How does a protein grip a surface where charged groups, histidines, small nonpolar side chains and backbone lie side by side? Each polar group that gives up water needs a new partner, and each nonpolar patch needs a matching shape. Our target, a response regulator transcription factor from Rhodobacterales, poses this problem to a nanobody. All the structures and binding effects here are computed, and nothing has been measured.

Target sequence: MTAPTDTAARKVMLVESEDSLAHAMDHLATADGHACARLSPGDRILERVASDHPDLLMLDLAHGDRAQMLDACQSIRRNPALADIRILMLQSRGGRLEERRIRALGADGLVSLPFRLEELRAEMRRLLAEQQPVH

Starting nanobody: QVQLQESGGGLVQPGGSLRLSCAASGRTFGIYSMSWFRQAPGKEREFVATAPWGSGGTFYADSVQGRFTVSRDNAKNTVYLQMNSLKPEDTAVYYCAIKLLIARGWSRNYWGQGTQVTVSS

Predicted starting complex, target first:
Amino acid sequence: MTAPTDTAARKVMLVESEDSLAHAMDHLATADGHACARLSPGDRILERVASDHPDLLMLDLAHGDRAQMLDACQSIRRNPALADIRILMLQSRGGRLEERRIRALGADGLVSLPFRLEELRAEMRRLLAEQQPVH
Amino acid sequence: QVQLQESGGGLVQPGGSLRLSCAASGRTFGIYSMSWFRQAPGKEREFVATAPWGSGGTFYADSVQGRFTVSRDNAKNTVYLQMNSLKPEDTAVYYCAIKLLIARGWSRNYWGQGTQVTVSS
Repeated sequence: MTAPTDTAARKVMLVESEDSLAHAMDHLATADGHACARLSPGDRILERVASDHPDLLMLDLAHGDRAQMLDACQSIRRNPALADIRILMLQSRGGRLEERRIRALGADGLVSLPFRLEELRAEMRRLLAEQQPVH
Repeated sequence: QVQLQESGGGLVQPGGSLRLSCAASGRTFGIYSMSWFRQAPGKEREFVATAPWGSGGTFYADSVQGRFTVSRDNAKNTVYLQMNSLKPEDTAVYYCAIKLLIARGWSRNYWGQGTQVTVSS
């Protein structure tokens, strides 16, 4: 019998080109008992999402191919088989109009750079709250 | 498939020292890192320290920095946690975790059963 619970692990997928930030994100997810995968630069986001079906997809719009990330978000939301996937976006600080446009595309959460890791941890936990129910 | 065995816990007075061990056996290929966590009664499990196997470094929680030292013996797939200057706040069950790299770039932690550390006068 394992003292840490064998509760249902969630799957967190990262699209993050900055190594140190990707390692911090991986640490946060795995410390909470989740599986974590970081996409390689050559991976196509939608293909990996469709194949692996993460519970949470994290997209760092400040580092990488912003257009592909936003296109993937739209594609995920237009596909009923993928619509349950939660999407958290990270970006450089922007105006409220840009934030509203990102949320309208289907982002469930948004964190602005720079951020404290505790802020990111809290948002990841909020979006995965189905494993930590609120009555 | 992987089995983790923690040992070295016990009762110690404030200011004392303990050395915890965590040995991994069974299916040990693909270990990416080994870490220590702890959980006090009624609290969330918290990170203590990690000893990575690859390009990562050694990391400590702020609450134990300077007092705890992690080391490893790769030949024995064993990680140690030397705990010095122990305080009552360090009382907890200490868990060893490995981060295992699995198919398609996924990783997750696997946990041991824990060893009790009690710091009291």

Numbering runs sequentially along each chain, without an antibody scheme. Every substitution is in the binder, and each mutant is built from and compared with the incumbent, the best design so far.

## Mutant 1: position 109

We begin in CDR3 with p.Asn109Asp, which is computed to be strongly unfavorable. The asparagine rests against target Thr30 and hydrogen-bonds to its backbone, whereas the mutant cannot be placed reliably. Aspartate has nearly the same shape, so the likely trouble is a negative charge facing a backbone carbonyl.

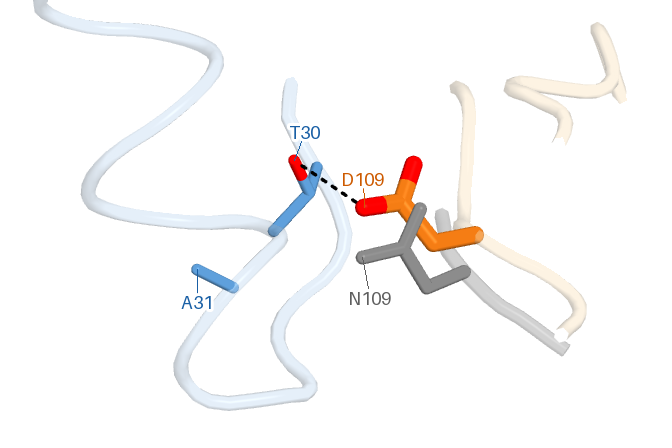
The p.Asn109Asp substitution, with the old side chain gray, the new one orange, and target Thr30 and Ala31 blue. Each close-up shows one of several predicted models, with close polar atoms joined by dashes; the description keeps to bonds found in a majority of the models.

## Mutant 2: positions 99, 105 and 109

Together, p.Lys99Tyr, p.Gly105Asp and p.Asn109Val in CDR3 are computed to be very unfavorable. Binder Lys99 forms a salt bridge with target Asp26 and, like binder Asn109, hydrogen-bonds to target Thr30. No dependable complex emerges for the mutant. Removing those polar partners may be responsible, though we cannot separate the substitutions.

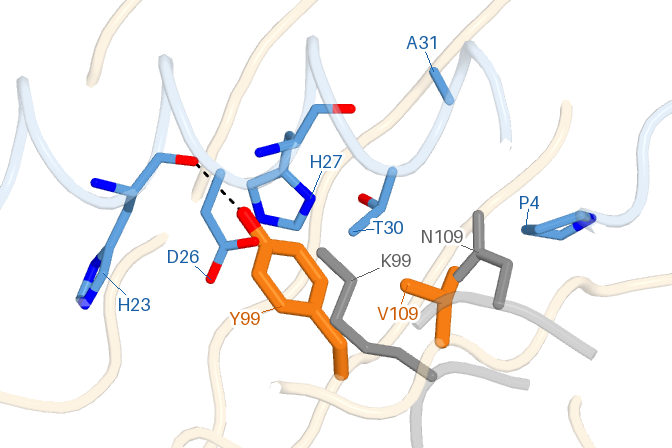
The p.Lys99Tyr and p.Asn109Val substitutions near target Asp26, His27 and Thr30.

## Mutant 3: position 108

Next comes p.Arg108Ile in CDR3, computed to be neutral. Arginine lies against target Ala35, which isoleucine only grazes, and binder Lys99 and Asn109 lose some contact with target Thr30. The positive charge seems dispensable here, but we keep the starting design.

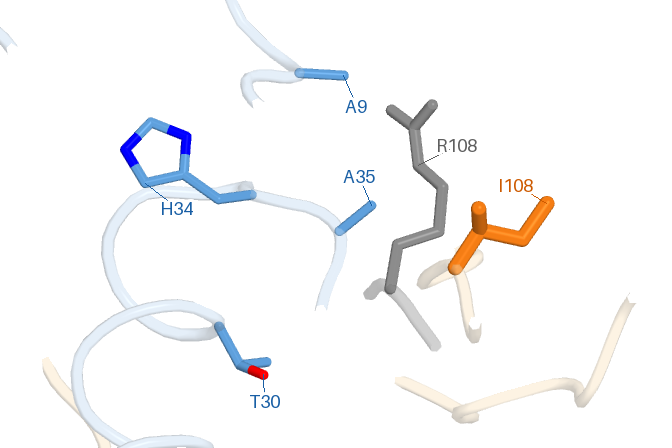
A view of p.Arg108Ile with target His34 and Ala35.

## Mutant 4: positions 55 and 104

Pairing p.Ser55Gly in CDR2 with p.Arg104Glu in CDR3 is computed to make little difference. Position 55 has no lasting contact either way. Binder Arg104 hydrogen-bonds with target Arg48 and Ser51 and forms a salt bridge with target Asp52; glutamate merely brushes that Arg48. Relief of repulsion between the arginines, or a new hydrogen bond from binder Asn109 to target Thr30, may offset the losses. The incumbent stays.

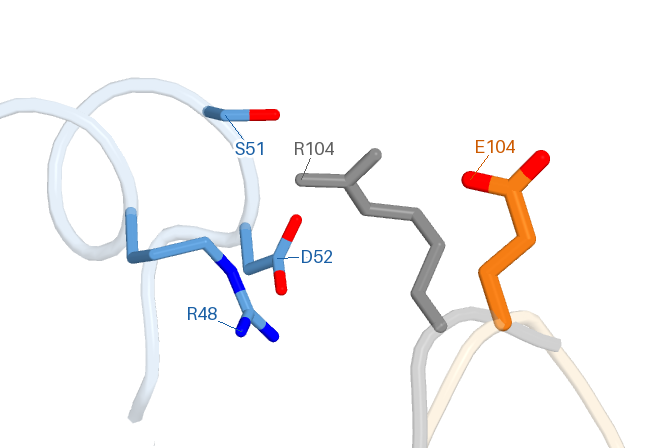
The p.Arg104Glu substitution with target Arg48, Ser51 and Asp52.

## Mutant 5: positions 106, 107 and 109

The CDR3 combination p.Trp106Ile, p.Ser107Phe and p.Asn109Tyr is computed to be highly unfavorable. Binder Trp106 spreads across the target strands at Lys11 to Met13 and Ala35 to Ala37, and hydrogen-bonds to target Asp52. Binder Ser107 bonds to target Asp26 and Cys36. The mutant's placement is uncertain; plausibly, isoleucine covers too little while the new rings crowd polar sites.

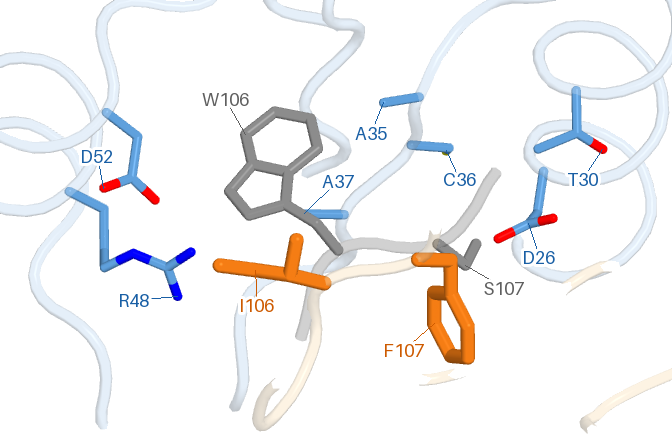
The p.Trp106Ile and p.Ser107Phe substitutions laid onto the earlier pose, with target Asp26, Cys36 and Asp52.

## Mutant 6: positions 104 and 105

With p.Arg104Lys and p.Gly105Arg in CDR3, the effect is computed to be sharply unfavorable. The glycine skims target Cys36, Ala37 and Arg38, and the mutant has no trustworthy bound arrangement. Since position 104 tolerates even glutamate, suspicion falls on the bulky positive charge introduced near target Arg38, though it is not tested alone.

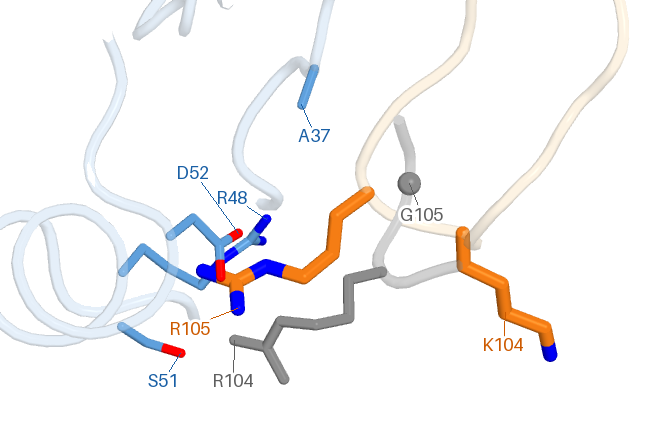
The p.Arg104Lys and p.Gly105Arg substitutions overlaid on the earlier pose, with target Ala37, Arg48 and Asp52.

## Mutant 7: positions 107 and 108

Now take p.Ser107Tyr and p.Arg108Gln, a CDR3 pair computed to be favorable. Tyrosine gives up serine's side-chain hydrogen bonds but keeps the backbone pairing with target Cys36. Glutamine still lies against target Ala35 and adds a hydrogen bond to the backbone of target Gly33, a natural partner for an amide.

Elsewhere, binder Phe59 settles against target His23, while binder Arg104 loses its bonds to target Arg48 and Asp52. The gains apparently outweigh the losses, and both substitutions go forward in the new incumbent.

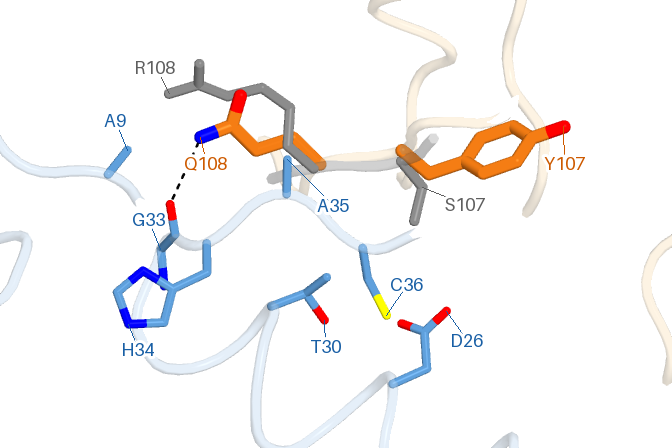
A view of p.Ser107Tyr and p.Arg108Gln with target Asp26, Gly33, Ala35 and Cys36.

## Mutant 8: positions 50 and 106

Combining p.Thr50Glu in CDR2 with p.Trp106His in CDR3 is computed to be strongly unfavorable. The threonine lightly touches target His23 and His27, while the tryptophan covers the strands. No convincing complex results, perhaps because histidine's smaller ring leaves that patch exposed, or because glutamate fits poorly.

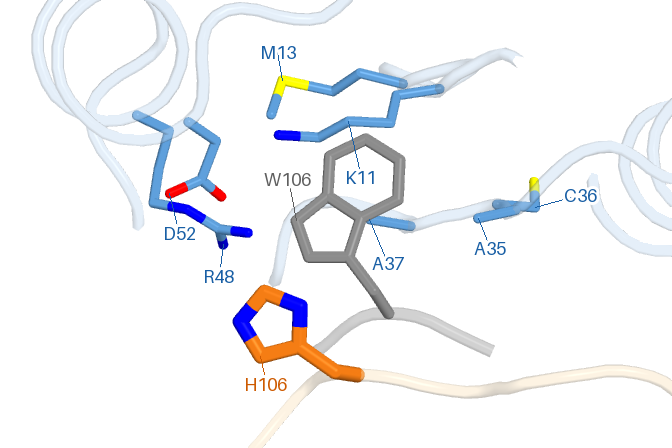
The p.Trp106His substitution placed on the earlier pose, with target Met13, Ala35 and Asp52.

## Mutant 9: positions 32, 57 and 59

A mutant carrying p.Tyr32Asp in CDR1, plus p.Gly57Lys and p.Phe59Tyr in CDR2, is computed to be favorable. Lysine reaches target Asp19 for a salt bridge where glycine makes no steady contact. Either ring at 59 rests on target His23, and position 32 stays out of the interface. The salt bridge is a possible explanation, but the credit belongs to the set, which becomes the incumbent.

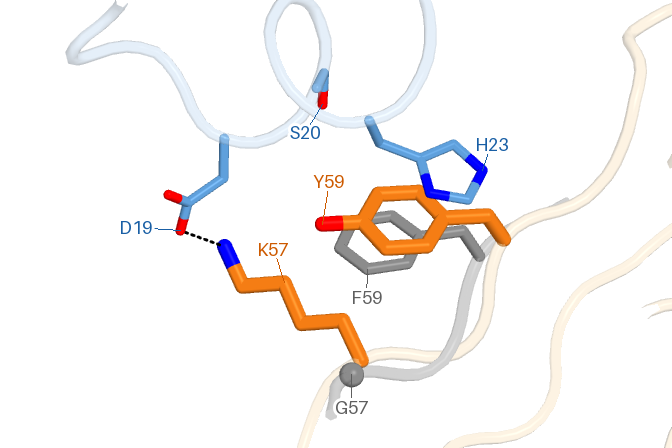
The p.Phe59Tyr and p.Gly57Lys substitutions with target Asp19, Ser20 and His23.

## Mutant 10: positions 35, 59 and 106

Across the CDRs, p.Ser35Tyr, p.Tyr59Thr and p.Trp106Arg are computed to be heavily unfavorable. They add bulk where serine grazes target His27, remove the ring on target His23, and replace the indole over the strands with a flexible cation. Any of these could explain why the mutant finds no well-defined placement.

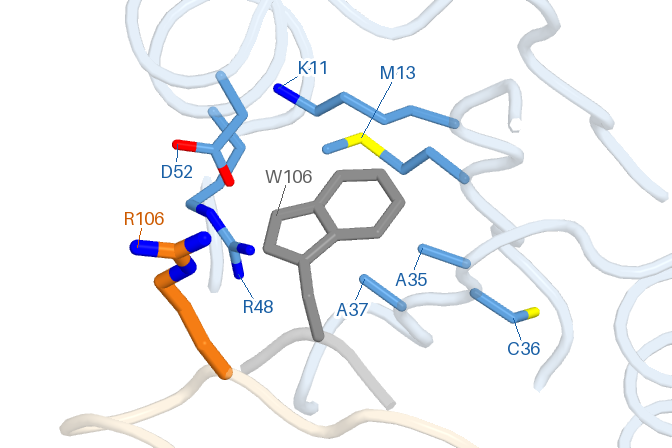
The p.Trp106Arg substitution superimposed on the earlier pose, with target Lys11, Met13 and Asp52.

## Mutant 11: positions 50 and 59

In CDR2, p.Thr50Ile with p.Tyr59Thr is computed to be very unfavorable. In the incumbent, both positions press against target His23, and binder Thr50 hydrogen-bonds to target His27. Neither replacement holds a contact, and the bridge from binder Lys57 to target Asp19 disappears. These histidines seem to suit a small hydroxyl beside an aromatic ring.

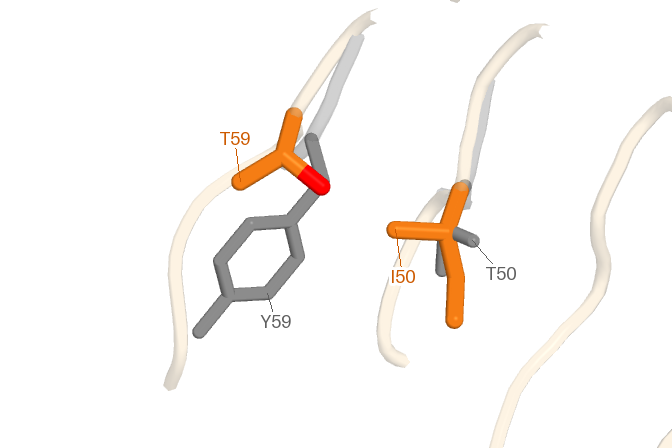
The p.Tyr59Thr and p.Thr50Ile substitutions, with the old binder laid onto the new pose.

## Mutant 12: position 109

On its own, p.Asn109Ser in CDR3 is computed to be roughly neutral. Serine loses asparagine's hydrogen bond and close fit to target Thr30, but binder framework residues Phe37 and Trp111 now meet that threonine, perhaps compensating. A small neutral residue thus appears acceptable where aspartate is not. The incumbent keeps asparagine.

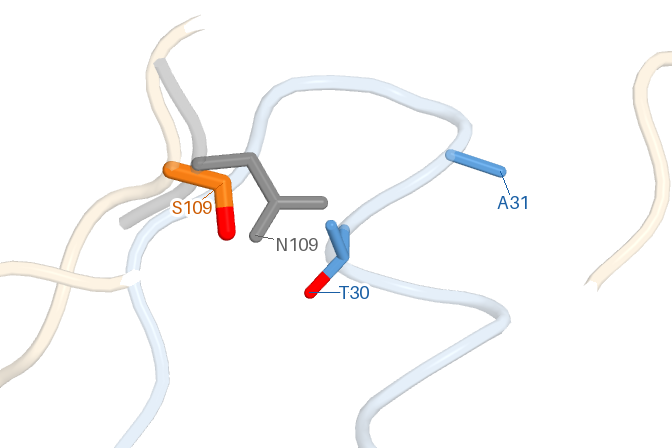
A view of p.Asn109Ser with target Thr30 and Ala31.

## Mutant 13: positions 99, 105 and 106

For p.Lys99Tyr, p.Gly105Arg and p.Trp106Met in CDR3, the outcome is computed to be severely unfavorable. Tyrosine cannot supply lysine's charge to target Asp26, arginine adds bulk beside the target strand, and methionine lacks tryptophan's broad face and its donor for target Asp52. With no reliable structure for the complex, these remain candidate causes.

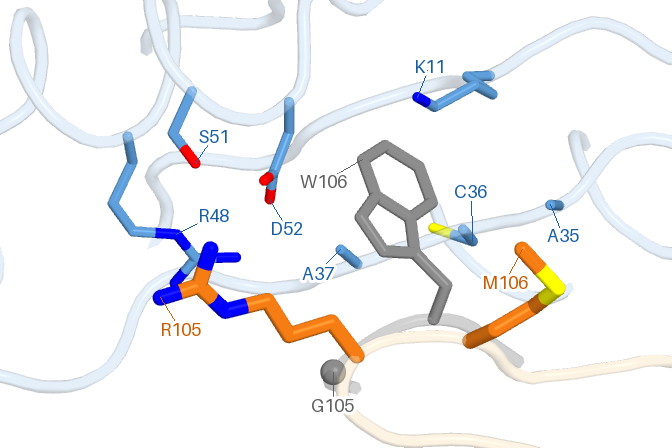
The p.Trp106Met and p.Gly105Arg substitutions set on the earlier pose, with target Ala35, Ala37 and Asp52.

## Mutant 14: position 35

In CDR1, p.Ser35His is computed to be favorable. Serine scarcely reaches target His27, whereas histidine lies against it, probably filling spare room with a polar ring. In the binder framework, Phe37 gains contact with target Ala31 and Glu44 with target Arg125, although that glutamate also approaches the like charge of target Asp32. Here a lone substitution earns the credit, and it joins the incumbent.

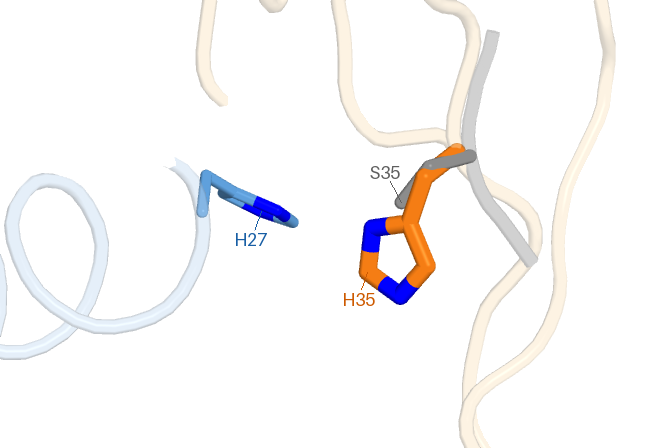
The p.Ser35His substitution beside target His27.

## Mutant 15: positions 99, 100 and 107

Back in CDR3, p.Lys99Asn, p.Leu100Val and p.Tyr107Thr are computed to be deeply unfavorable, leaving the binder's placement unresolved. In the incumbent, Leu100 has no steady contact and Tyr107 pairs with target Cys36 through backbone. Binder Lys99 engages target Asp26, His27 and Thr30, so losing its reach and charge is the likeliest cause.

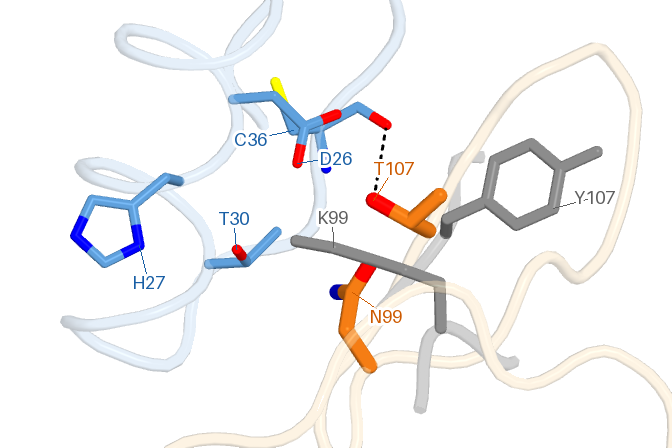
A view of p.Tyr107Thr and p.Lys99Asn with target Asp26, His27, Thr30 and Cys36.

## Mutant 16: positions 35, 54 and 109

Taken together, p.His35Ser, p.Gly54Ser and p.Asn109Ser are computed to be strongly unfavorable. The serines at 35 and 109 only skim target His27 and Thr30, giving up the ring contact and hydrogen bonds, while CDR2 position 54 remains unengaged. Serine at 109 is neutral alone in an earlier incumbent, so loosening neighboring holds on the helix may compound the cost.

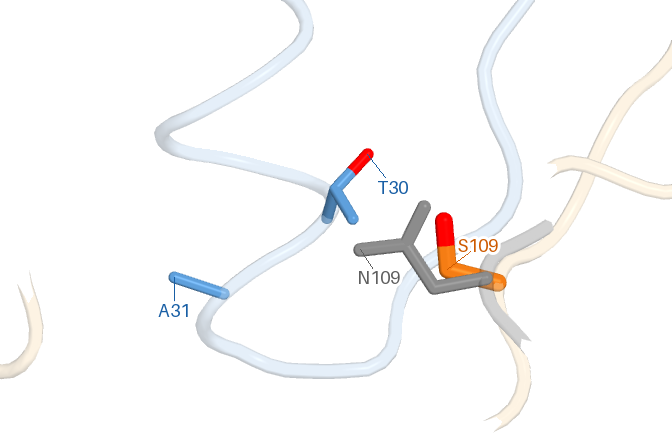
The p.Asn109Ser substitution in this mutant, beside target Thr30 and Ala31.

## Mutant 17: positions 99 and 109

The CDR3 pair p.Lys99Pro and p.Asn109Ser is computed to be highly unfavorable. Proline keeps none of lysine's bonds to target Asp26, His27 and Thr30, and serine hardly reaches that threonine. Binder Phe47 and Thr50 also lose contacts with target His23, suggesting a disturbance that spreads along the helix.

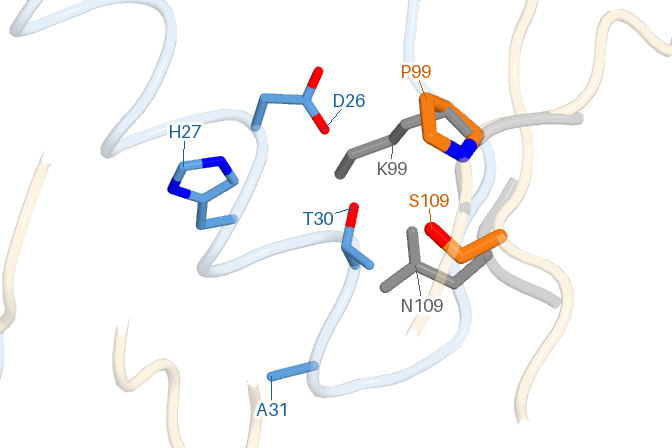
The p.Asn109Ser and p.Lys99Pro substitutions with target Asp26, His27 and Thr30.

## Mutant 18: positions 99 and 105

Introducing p.Lys99Arg and p.Gly105Ser into CDR3 is computed to be very unfavorable. Arginine preserves the salt bridge to target Asp26 but loses lysine's hydrogen bonds to target His27 and Thr30. Serine, like glycine, only brushes the target strand. Charge alone therefore seems insufficient at 99, although serine could also restrict the loop's backbone.

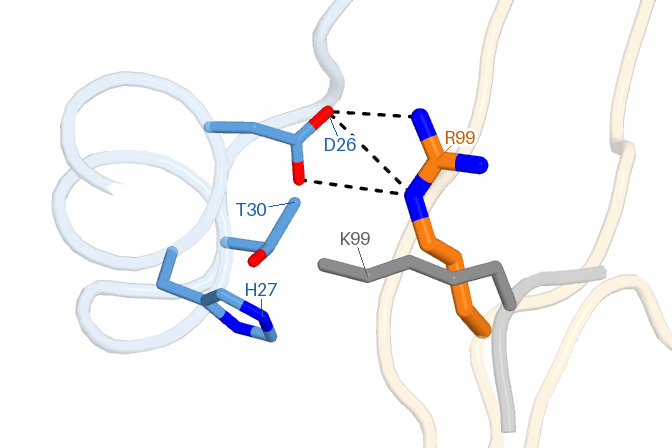
A view of p.Lys99Arg with target Asp26, His27 and Thr30.

## What this target asks of a binder

The best design overall is mutant 14, carrying p.Tyr32Asp, p.Ser35His, p.Gly57Lys, p.Phe59Tyr, p.Ser107Tyr and p.Arg108Gln. It is computed to be far more favorable than the start, with a confidently predicted interface.

Its sequence: QVQLQESGGGLVQPGGSLRLSCAASGRTFGIDSMHWFRQAPGKEREFVATAPWGSGKTYYADSVQGRFTVSRDNAKNTVYLQMNSLKPEDTAVYYCAIKLLIARGWYQNYWGQGTQVTVSS

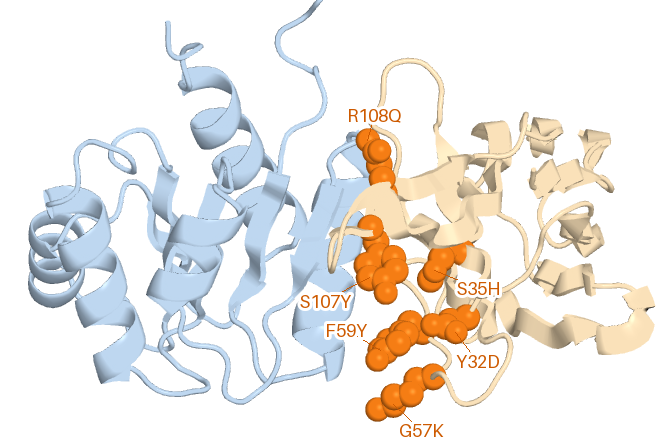
The whole final complex, with the target pale blue, the binder pale orange, and side chains that differ from the start as orange spheres.

The predictions favor a binder that holds both the target's helix and its neighboring strands. On the helix, they favor lysine at 99 for target Asp26, His27 and Thr30, and a small, neutral polar residue at 109. Around target His23 and His27 they favor rings, supplied by binder His35, Phe37, Phe47 and Tyr59, with a hydroxyl from binder Thr50. Binder Glu44 adds a salt bridge to target Arg125, while the bridge from binder Lys57 is not among the final contacts.

On the strands, the predictions favor tryptophan at 106, backbone pairing from 107 to target Cys36, and a glutamine at 108 that reaches target Gly33. The arginines at 104 and 108 appear replaceable. The predictions argue against aspartate at 109 and against stripping contacts from the target histidines. Every mutant that replaces binder Lys99, Gly105 or Trp106 is also computed to be strongly unfavorable, always alongside other substitutions, so the cautious reading is to keep all three.